# Substitutions in a minibinder against a Nostocaceae ribbon-helix-helix protein

The target was a 56B-like ribbon-helix-helix domain-containing protein from Nostocaceae.

Target sequence: MTVANNEITEFTVVKGTIPKSLKIQFKVFCVKKNLEMSEVLETLIKQWIQTGATIPQLSSHLVQDELEEIKGYIPKNLKYQFKVLCKQKQVTMRSVLYALITKLMEKDSFRE

Starting minibinder: NKKEEKQIKQIKRLIDILKEYLKEGGDLKIAKYVVEYILSEIEKNGIKDKELYEEAMKLKEEIEKAQ

A model of the two together, with the target as the first chain:
């Protein structure tokens, strides 16, 4: 069946790999904001694309924490755009997601 | 009351996240932050769900004993 640019948004998985300590912070952030993890990931990717897909400057630090997988579901066409831009800029989707989540958590920094 | 029900649902999700984190051997400093946030939210919002409070206090005690 052919669907011509219409109406039903198909979702697909996007996966990241982040430190365990960052994953709990990210999950807690999502609950605090009453947002699903997938919604936040979608927003981060959209914003990255809209602001010029600049290569993130974060993160060659030694990670003392064990790395864990996260996943979310985003629109299929958004994942395609994200994948193409990552290829064009010679970065992986995993590295960009790690950097985007890290920057998000730095802004939300637990508020002491 | 629908607002309180949504707040309880959010806190239950935080408790589940904290339990999973502790089961995986998570950092007790982060776990303490999360449990104290949960208890602060229960108090701040006047949540009257006694089971929820007792579950959070049990987790706090577990974290403190593990330190």
């Amino acid at each position: 069946m052919t669907v011509a640019n219409n109406e039903i948004t198909e979702f697909t998985v996007v996966k990241g790999t982040i430190p365990k300590s960052l994953k709990i912070q990210f999950k807690v952030f999502c609950v605090k904001k009453n947002l699903e993890m997938s919604e936040v990931l979608e927003t981060l990717i959209k914003q990255w694309i809209q602001t010029g897909a600049t290569i993130p400057q974060l993160s060659s630090h030694l990670v003392q924490d064990e790395l864990e997988e996260i996943k979310g579901y985003i629109p299929k066409n958004l994942k395609y755009q994200f994948k193409v831009l990552c290829k064009q800029k010679q970065v992986t989707m995993r590295s960009v997601l790690y950097a985007l989540i890290t920057k998000l958590m730095e802004k939300d920094s637990f508020r002491e | 009351n629908k607002k309180e029900e949504k707040q309880i649902k959010q806190i239950k999700r935080l408790i589940d996240i904290l339990k999973e984190y502790l089961k995986e051997g998570g950092d007790l400093k982060i776990a303490k932050y999360v449990v104290e946030y949960i208890l602060s939210e229960i108090e701040k919002n006047g949540i009257k769900d006694k089971e929820l409070y007792e579950e959070a206090m049990k987790l706090k005690e577990e974290i403190e004993k593990a330190q």

All structures and binding outcomes below were predicted by computation, and none was measured.

## 1. Tyr33→Glu

The first mutant replaced Tyr33 on helix 2 of the starting binder, which had no reliable pose from which to read contacts. On this prediction, Tyr33→Glu would make binding stronger.

Glu33 made no consistent contact with the target, so direct interactions did not explain the gain. An acidic side chain may simply have suited the lysine-rich target surface. This mutant became the template, the best design so far and the base for further substitutions.

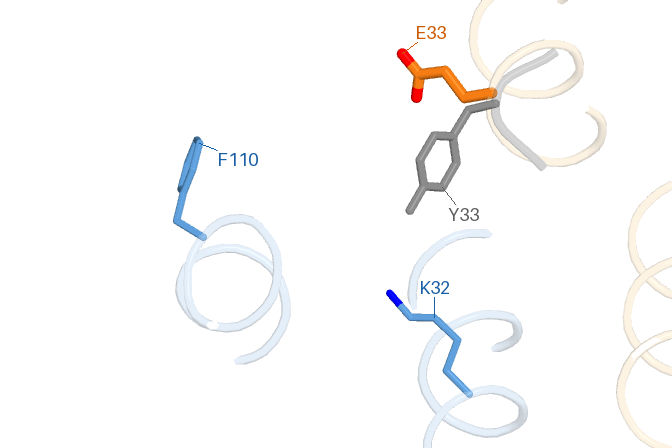
Tyr33→Glu, with the old side chain in gray, the new one in orange, and target Lys32 and Phe110 in blue. Each close-up shows one of several predicted models, with close polar atoms joined by dashes; some don't hold up in repeat predictions, and the text doesn't count them.

## 2. Arg13→Val/Leu14→Ile/Ile30→Ser/Val34→Phe

On binder helix 1, Arg13 lay against target Val31 and formed a salt bridge with target Glu36, while Leu14 touched target Val28 and Val31. On helix 2, Ile30 met target Ser21 and Val34 met target Val28. The binder carrying all four substitutions fell far short of the template in predicted binding.

It could no longer be placed reliably on the target. Lost charge pairing, altered packing and crowding by phenylalanine were all plausible causes.

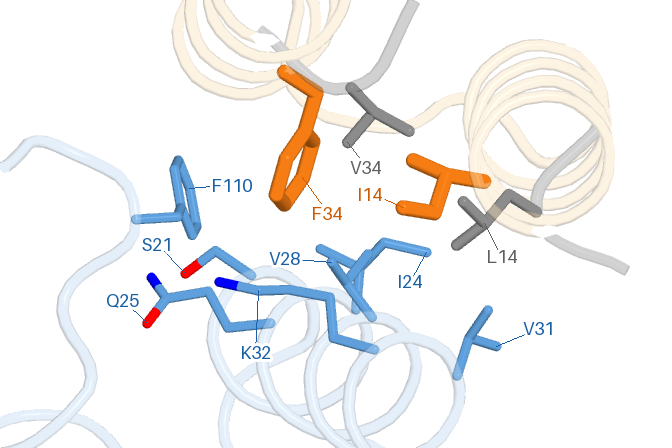
Val34→Phe and Leu14→Ile near target Ile24, Val28, Val31 and Phe110.

## 3. Arg13→His

This mutant changed only binder Arg13, the partner of target Val31 and Glu36. According to the prediction, the Arg13→His variant bound worse than the template.

No dependable pose emerged. Histidine is shorter than arginine and mostly neutral, so it probably supplied neither the reach nor the charge that suited this spot.

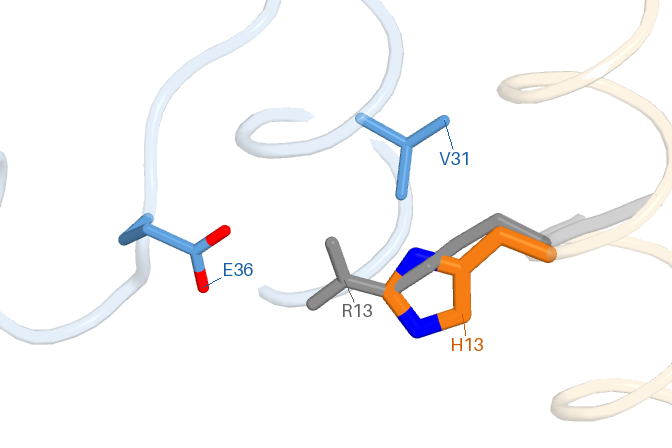
Arg13→His, overlaid on the template's pose, beside target Val31 and Glu36.

## 4. Ile47→Val

Ile47 sat in a binder loop and had no lasting contact with the target. The computed effect of Ile47→Val was to leave binding about the same.

Val47 also stayed out of the interface, which probably explained why losing a carbon mattered so little. Elsewhere, binder Tyr37 picked up a contact with target Val28, but the template was kept.

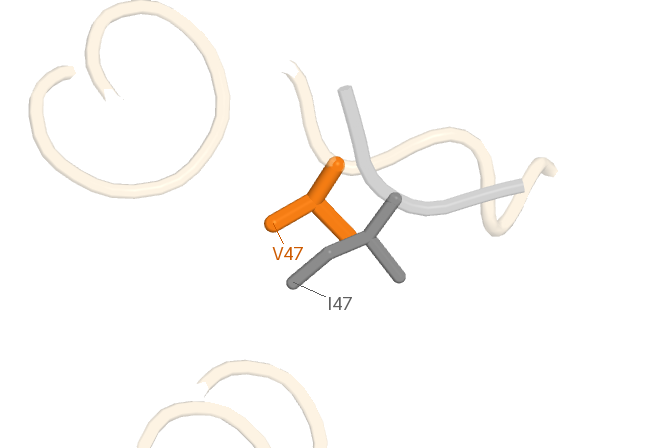
Ile47→Val, with no target residue near enough to draw.

## 5. Lys6→Arg/Gln10→Met/Glu20→Ile/Glu24→Asp

All four positions lay on binder helix 1. Lys6 had no regular partner, Gln10 hydrogen-bonded to the backbone of target Val31, and Glu20 paired with target Lys27. Glu24 made a backbone hydrogen bond to target Lys20 and sat near the similarly charged target Glu68. With these substitutions, the binder underperformed the template in modelled binding.

Its placement became uncertain. Isoleucine could not keep the salt bridge to Lys27, but that substitution was not tested alone.

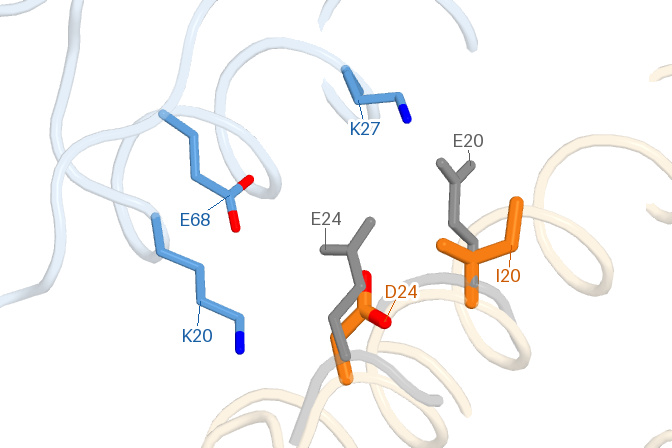
Glu24→Asp and Glu20→Ile with target Lys20, Lys27 and Glu68.

## 6. Arg13→Glu

Here the charge was reversed at binder Arg13, which touched target Val31 and paired with target Glu36. The Arg13→Glu variant was predicted to bind far worse than the template.

There was no trustworthy pose. Glutamate would turn attraction to target Glu36 into repulsion, a likely reason why it cost more than histidine had.

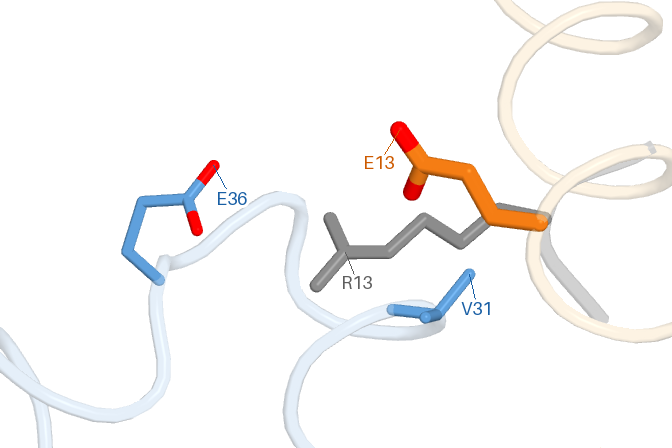
Arg13→Glu, superimposed on the template's pose, with target Val31 and Glu36.

## 7. Leu14→His/Tyr21→Phe/Gly25→Tyr/Ile30→Leu

In the template, Leu14 rested on target Val28 and Val31, and Tyr21, also on helix 1, on target Lys20 and Ile24. Loop residue Gly25 grazed target Lys20, and Ile30 touched target Ser21. On this prediction, the four substitutions would make binding much weaker.

The mutant had no well-defined binding mode. Putting polar histidine against two valines was a plausible fault, though the other changes could have contributed.

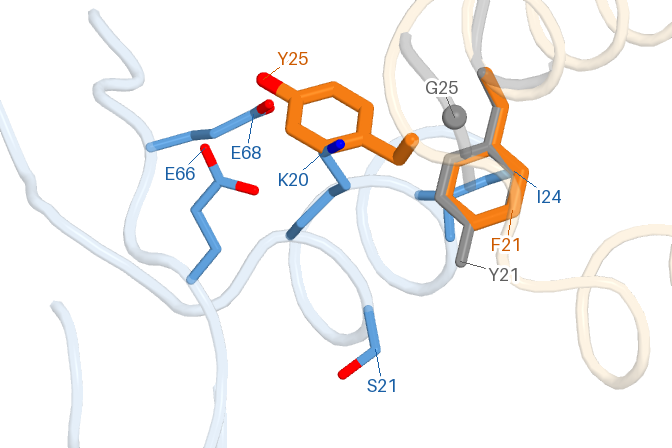
Tyr21→Phe and Gly25→Tyr, laid onto the template's pose, near target Lys20, Ser21, Ile24 and Glu68.

## 8. Gln10→Met/Ile30→Met

Binder Gln10 hydrogen-bonded to the backbone of target Val31, and binder Ile30 reached only target Ser21. Carrying methionine at both positions, the binder far outperformed the template in predicted binding.

Met10 packed against target Val31, and Met30 spread across target Ser21, Ile24 and Gln25. Binder Tyr21, Val34 and Tyr37 gained contacts with target Ser21, Ile24 and Val28, respectively, while binder Glu20 lost its salt bridge to target Lys27.

Flexible, unbranched methionines probably let both helices settle more closely onto the target helix, outweighing the lost charge pair. Neither could be credited alone, and both were carried forward in the new template.

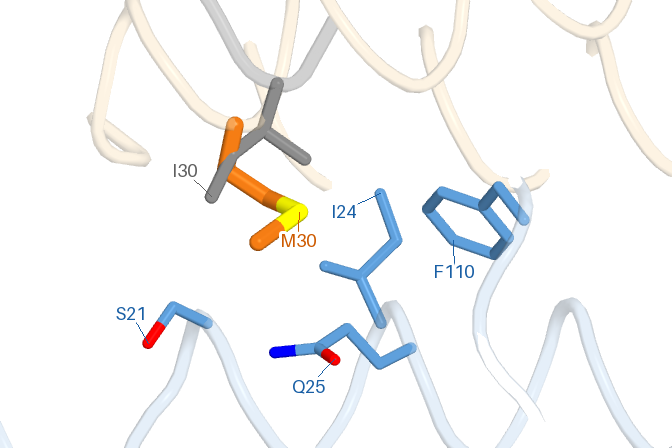
Ile30→Met among target Ser21, Ile24, Gln25 and Phe110.

## 9. Met10→Leu/Val34→Ile

Binder Met10 touched target Val31, while Val34 nestled among target Ile24, Val28 and Phe110. According to the prediction, the Met10→Leu/Val34→Ile variant bound far worse than the template.

Leu10 kept Val31, and Ile34 kept Ile24 and Val28 but lost Phe110. Binder Glu24 gained packing against target Lys20, but binder Tyr21 came off target Lys20 and Ser21, and Met30 also left Ser21. This suggested a fit so close that even conservative changes in shape could shift the helices.

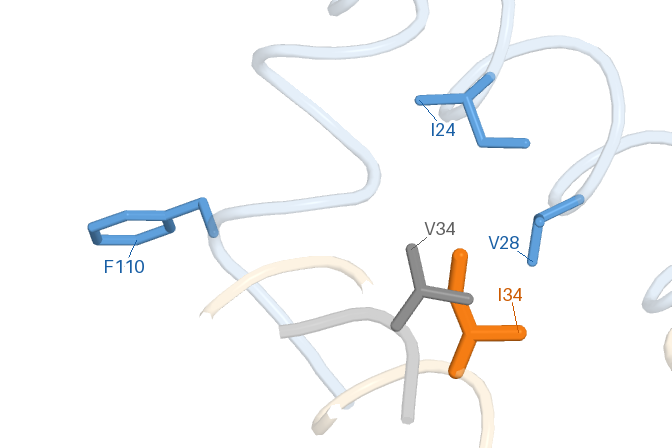
Val34→Ile with target Ile24, Val28 and Phe110.

## 10. Glu36→Asn/Tyr37→Phe/Glu54→Asp/Glu61→Arg

Tyr37 on binder helix 2 lay against target Val28. The binder's own Glu36, along with Glu54 and Glu61 on helix 3, had no persistent target contacts. The binder with these substitutions trailed the template in computed binding.

Phe37 touched target Val28, Lys32 and Phe110, the other new residues stayed unengaged, and binder Glu20 regained its salt bridge to target Lys27. These contacts did not explain the decline. Reduced negative charge opposite a basic surface was one possibility.

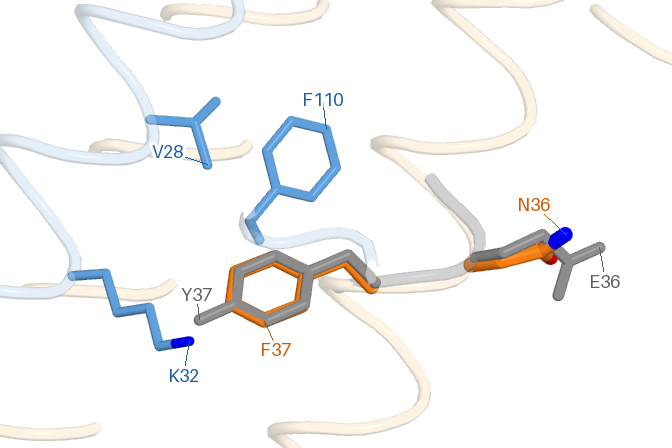
Tyr37→Phe and Glu36→Asn near target Val28, Lys32 and Phe110.

## 11. Met30→Arg/Val34→Leu

Binder Met30 covered target Ser21, Ile24 and Gln25, and Val34 contacted target Ile24, Val28 and Phe110. As modelled, Met30→Arg/Val34→Leu would weaken binding greatly.

Arg30 retained Ile24 and Gln25, and Leu34 only Val28. Binder Tyr21 also lost target Ser21, and Tyr37 lost target Val28. A charge at position 30, extra bulk at 34, or both may have pried the surfaces apart.

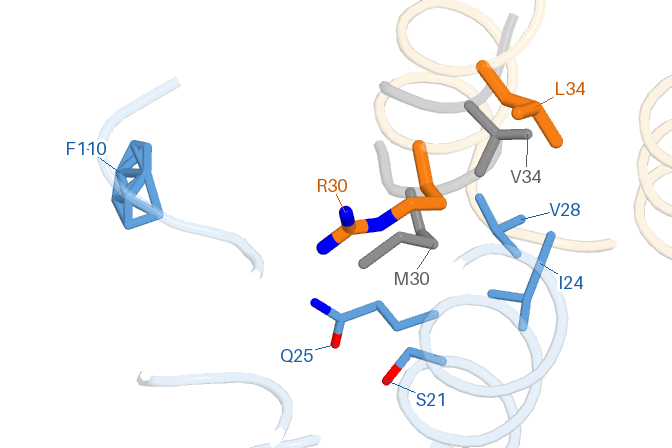
Met30→Arg/Val34→Leu with target Ser21, Ile24, Gln25, Val28 and Phe110.

## 12. Met10→Trp/Leu14→Gly/Tyr21→Trp/Val34→Phe

Between them, binder Met10 and Leu14 covered target Val28 and Val31. Tyr21 lay across target Lys20, Ser21 and Ile24, and Val34 met target Ile24, Val28 and Phe110. This variant was expected to bind far worse than the template.

No convincing pose was found. The larger rings may have crowded the interface, while glycine removed a hydrophobic side chain and probably destabilized helix 1.

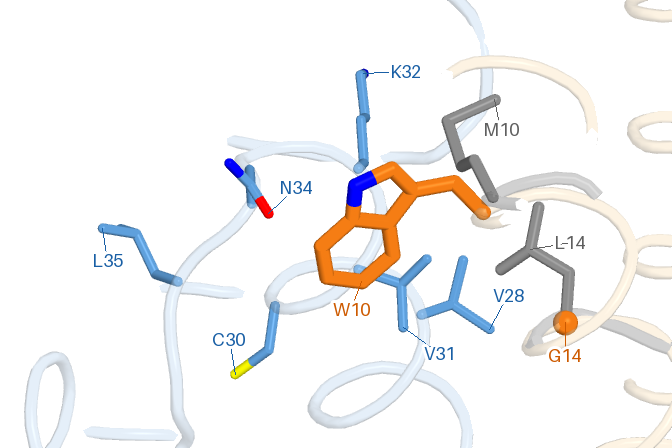
Met10→Trp and Leu14→Gly, overlaid on the template's pose, near target Val28, Val31, Asn34 and Leu35.

## 13. Leu14→His/Lys23→Glu/Glu24→Val/Met30→Thr

Binder Leu14 touched target Val28 and Val31, Lys23 had no stable partner, Glu24 made its backbone hydrogen bond to target Lys20, and Met30 spanned target Ser21, Ile24 and Gln25. On this prediction, the combination would make binding far weaker.

The binding mode was unresolved. Histidine and threonine put polar groups where nonpolar side chains had packed, a likely cost, although no substitution was isolated.

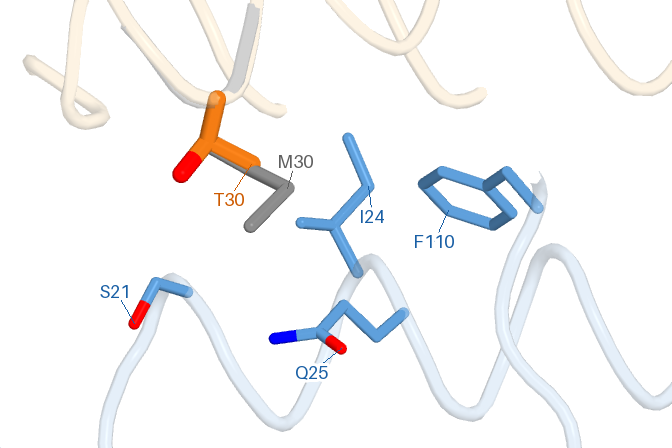
Met30→Thr, placed in the template's pose, with target Ser21, Ile24, Gln25 and Phe110.

## 14. Leu18→Val/Glu24→Pro

On binder helix 1, Leu18 only brushed target Ile24, while Glu24 had its backbone hydrogen bond to target Lys20 and lay near target Glu68. The binder carrying Leu18→Val/Glu24→Pro fell far below the template in predicted binding.

It had no reliable placement. Proline disrupts helical hydrogen bonding and valine favors helices less than leucine, so distortion of helix 1 may have outweighed any relief of charge repulsion.

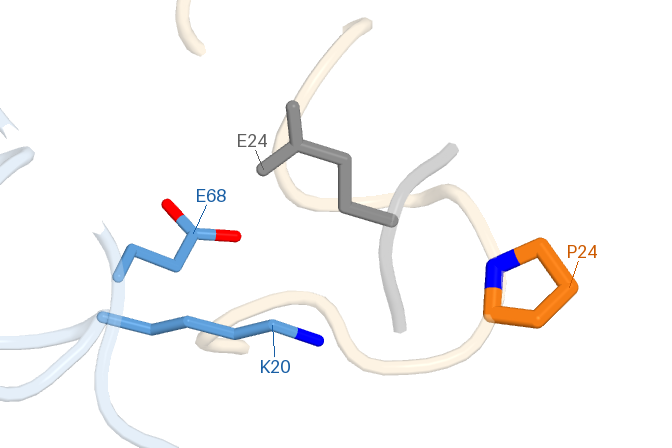
Glu24→Pro, superimposed on the template's pose, beside target Lys20 and Glu68.

## 15. Tyr37→Arg

This mutant altered only binder Tyr37, which leaned on target Val28. According to the prediction, the Tyr37→Arg variant bound much worse than the template.

The pose was too uncertain to give contacts. Arginine probably covered the valine less well than an aromatic ring, and its charge may have been repelled by nearby target Lys32.

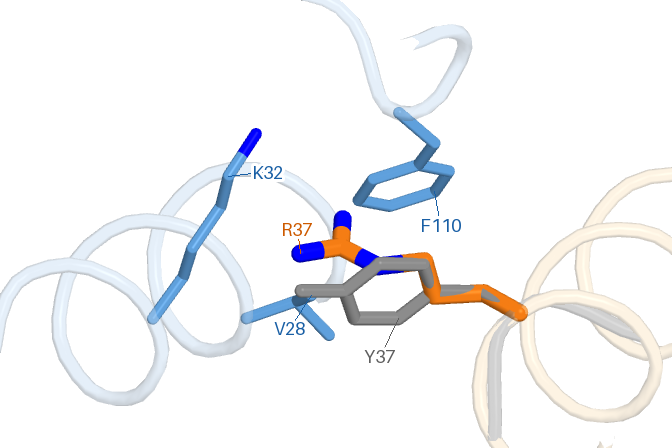
Tyr37→Arg, laid onto the template's pose, with target Val28, Lys32 and Phe110.

## 16. Gln7→Asn/Glu24→Asp/Asn45→Leu/Lys58→Arg

Gln7, Asn45 and Lys58, on binder helices 1, 2 and 3, made no sustained target contact. Glu24 had its backbone hydrogen bond to target Lys20, close to target Glu68. As computed, these substitutions would make binding stronger.

Asp24 kept both the hydrogen bond and the acidic neighbor, and the others remained unengaged, so the contacts offered no explanation. Subtle effects on the binder's fold were possible. All four substitutions went into the new template.

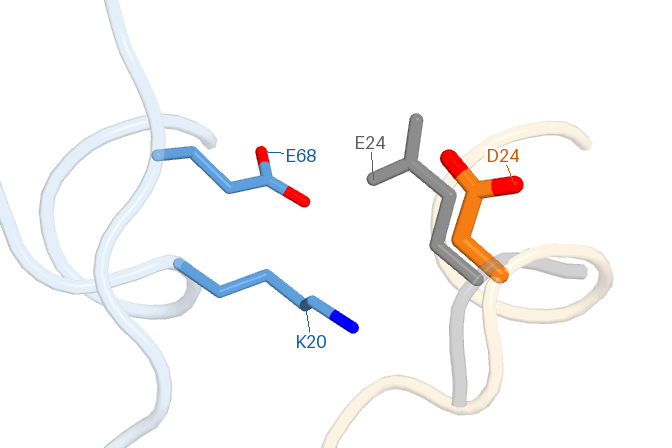
Glu24→Asp beside target Lys20 and Glu68.

## 17. Arg13→Met

In this template, binder Arg13 touched target Val31 without a steady salt bridge. With Arg13→Met, the binder greatly underperformed the template in modelled binding.

Met13 still touched Val31, so lost packing did not account for the drop. Taken with the histidine and glutamate mutants, the result suggested that arginine's charged tip mattered even without a persistent partner.

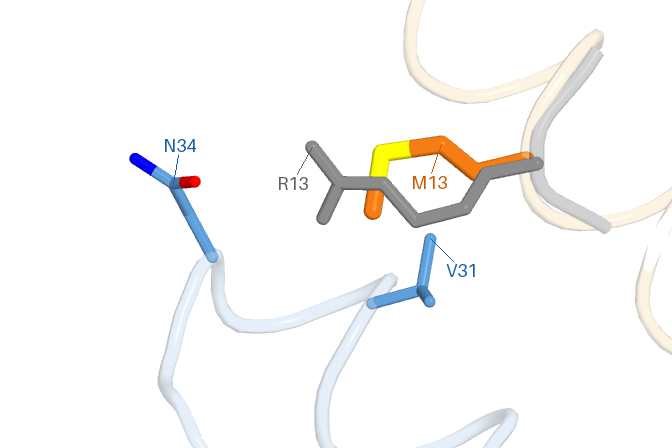
Arg13→Met near target Val31 and Asn34.

## 18. Tyr21→Val/Gly26→Tyr

Binder Tyr21 covered target Lys20, Ser21 and Ile24, and loop residue Gly26 just skimmed Lys20. The Tyr21→Val/Gly26→Tyr variant was predicted to bind far worse than the template.

Val21 reached only Ile24, and Tyr26 found no regular partner. Binder Ile17 moved from target Ile24 to Val28, which binder Leu14 lost. Binder Asp24 traded its backbone hydrogen bond to target Lys20 for a salt bridge, and Arg13 paired with target Glu36 again. Losing the ring or the loop's flexible glycine apparently shifted helix 1, and the added charge pairs did not compensate.

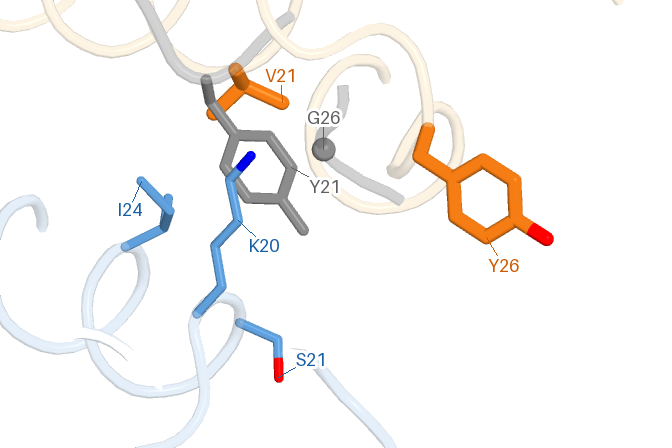
Tyr21→Val/Gly26→Tyr with target Lys20, Ser21 and Ile24.

## What the predictions favored

The best design was mutant 16, predicted to bind far better than the start. It carried Gln7→Asn/Gln10→Met/Glu24→Asp/Ile30→Met/Tyr33→Glu/Asn45→Leu/Lys58→Arg, and its interface was modelled with confidence.

Final minibinder: NKKEEKNIKMIKRLIDILKEYLKDGGDLKMAKEVVEYILSEIEKLGIKDKELYEEAMRLKEEIEKAQ

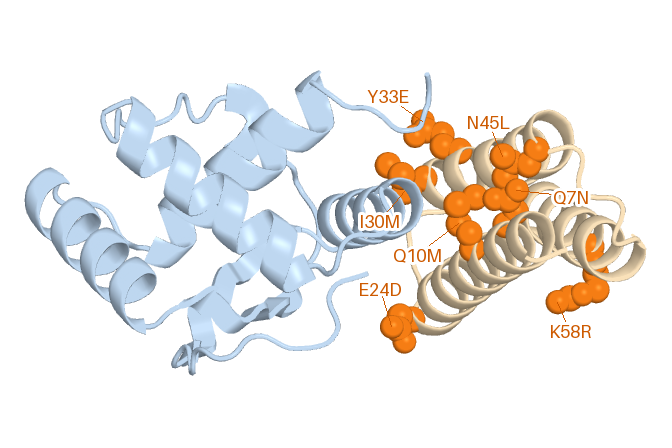
The final complex, with the target in pale blue, the binder in pale orange, and side chains that differ from the start as orange spheres.

The predictions favored close nonpolar packing along the target helix bearing Ile24, Val28 and Val31. On binder helix 1, that meant Leu14 against the two valines, Ile17 against target Ile24 and Lys27, and the Tyr21 ring across target Lys20, Ser21 and Ile24. On helix 2, it meant flexible Met30, introduced together with Met10 on helix 1, compact Val34 against target Ile24 and Phe110, and aromatic Tyr37 against target Val28 and Phe110.

Around that patch, they favored arginine at binder position 13, a residue at 24 that kept the backbone hydrogen bond to target Lys20, and glutamate at 33. Although Glu33 had no steady partner at first, in the final design it touched target Phe110 and formed a salt bridge with target Arg111.

The clearest things to avoid were replacing Arg13 and putting arginine at 37, both tested singly. Combined substitutions also argued, less directly, against larger residues at 34, polar residues at 14 or 30, a small residue at 21, and glycine or proline within helix 1.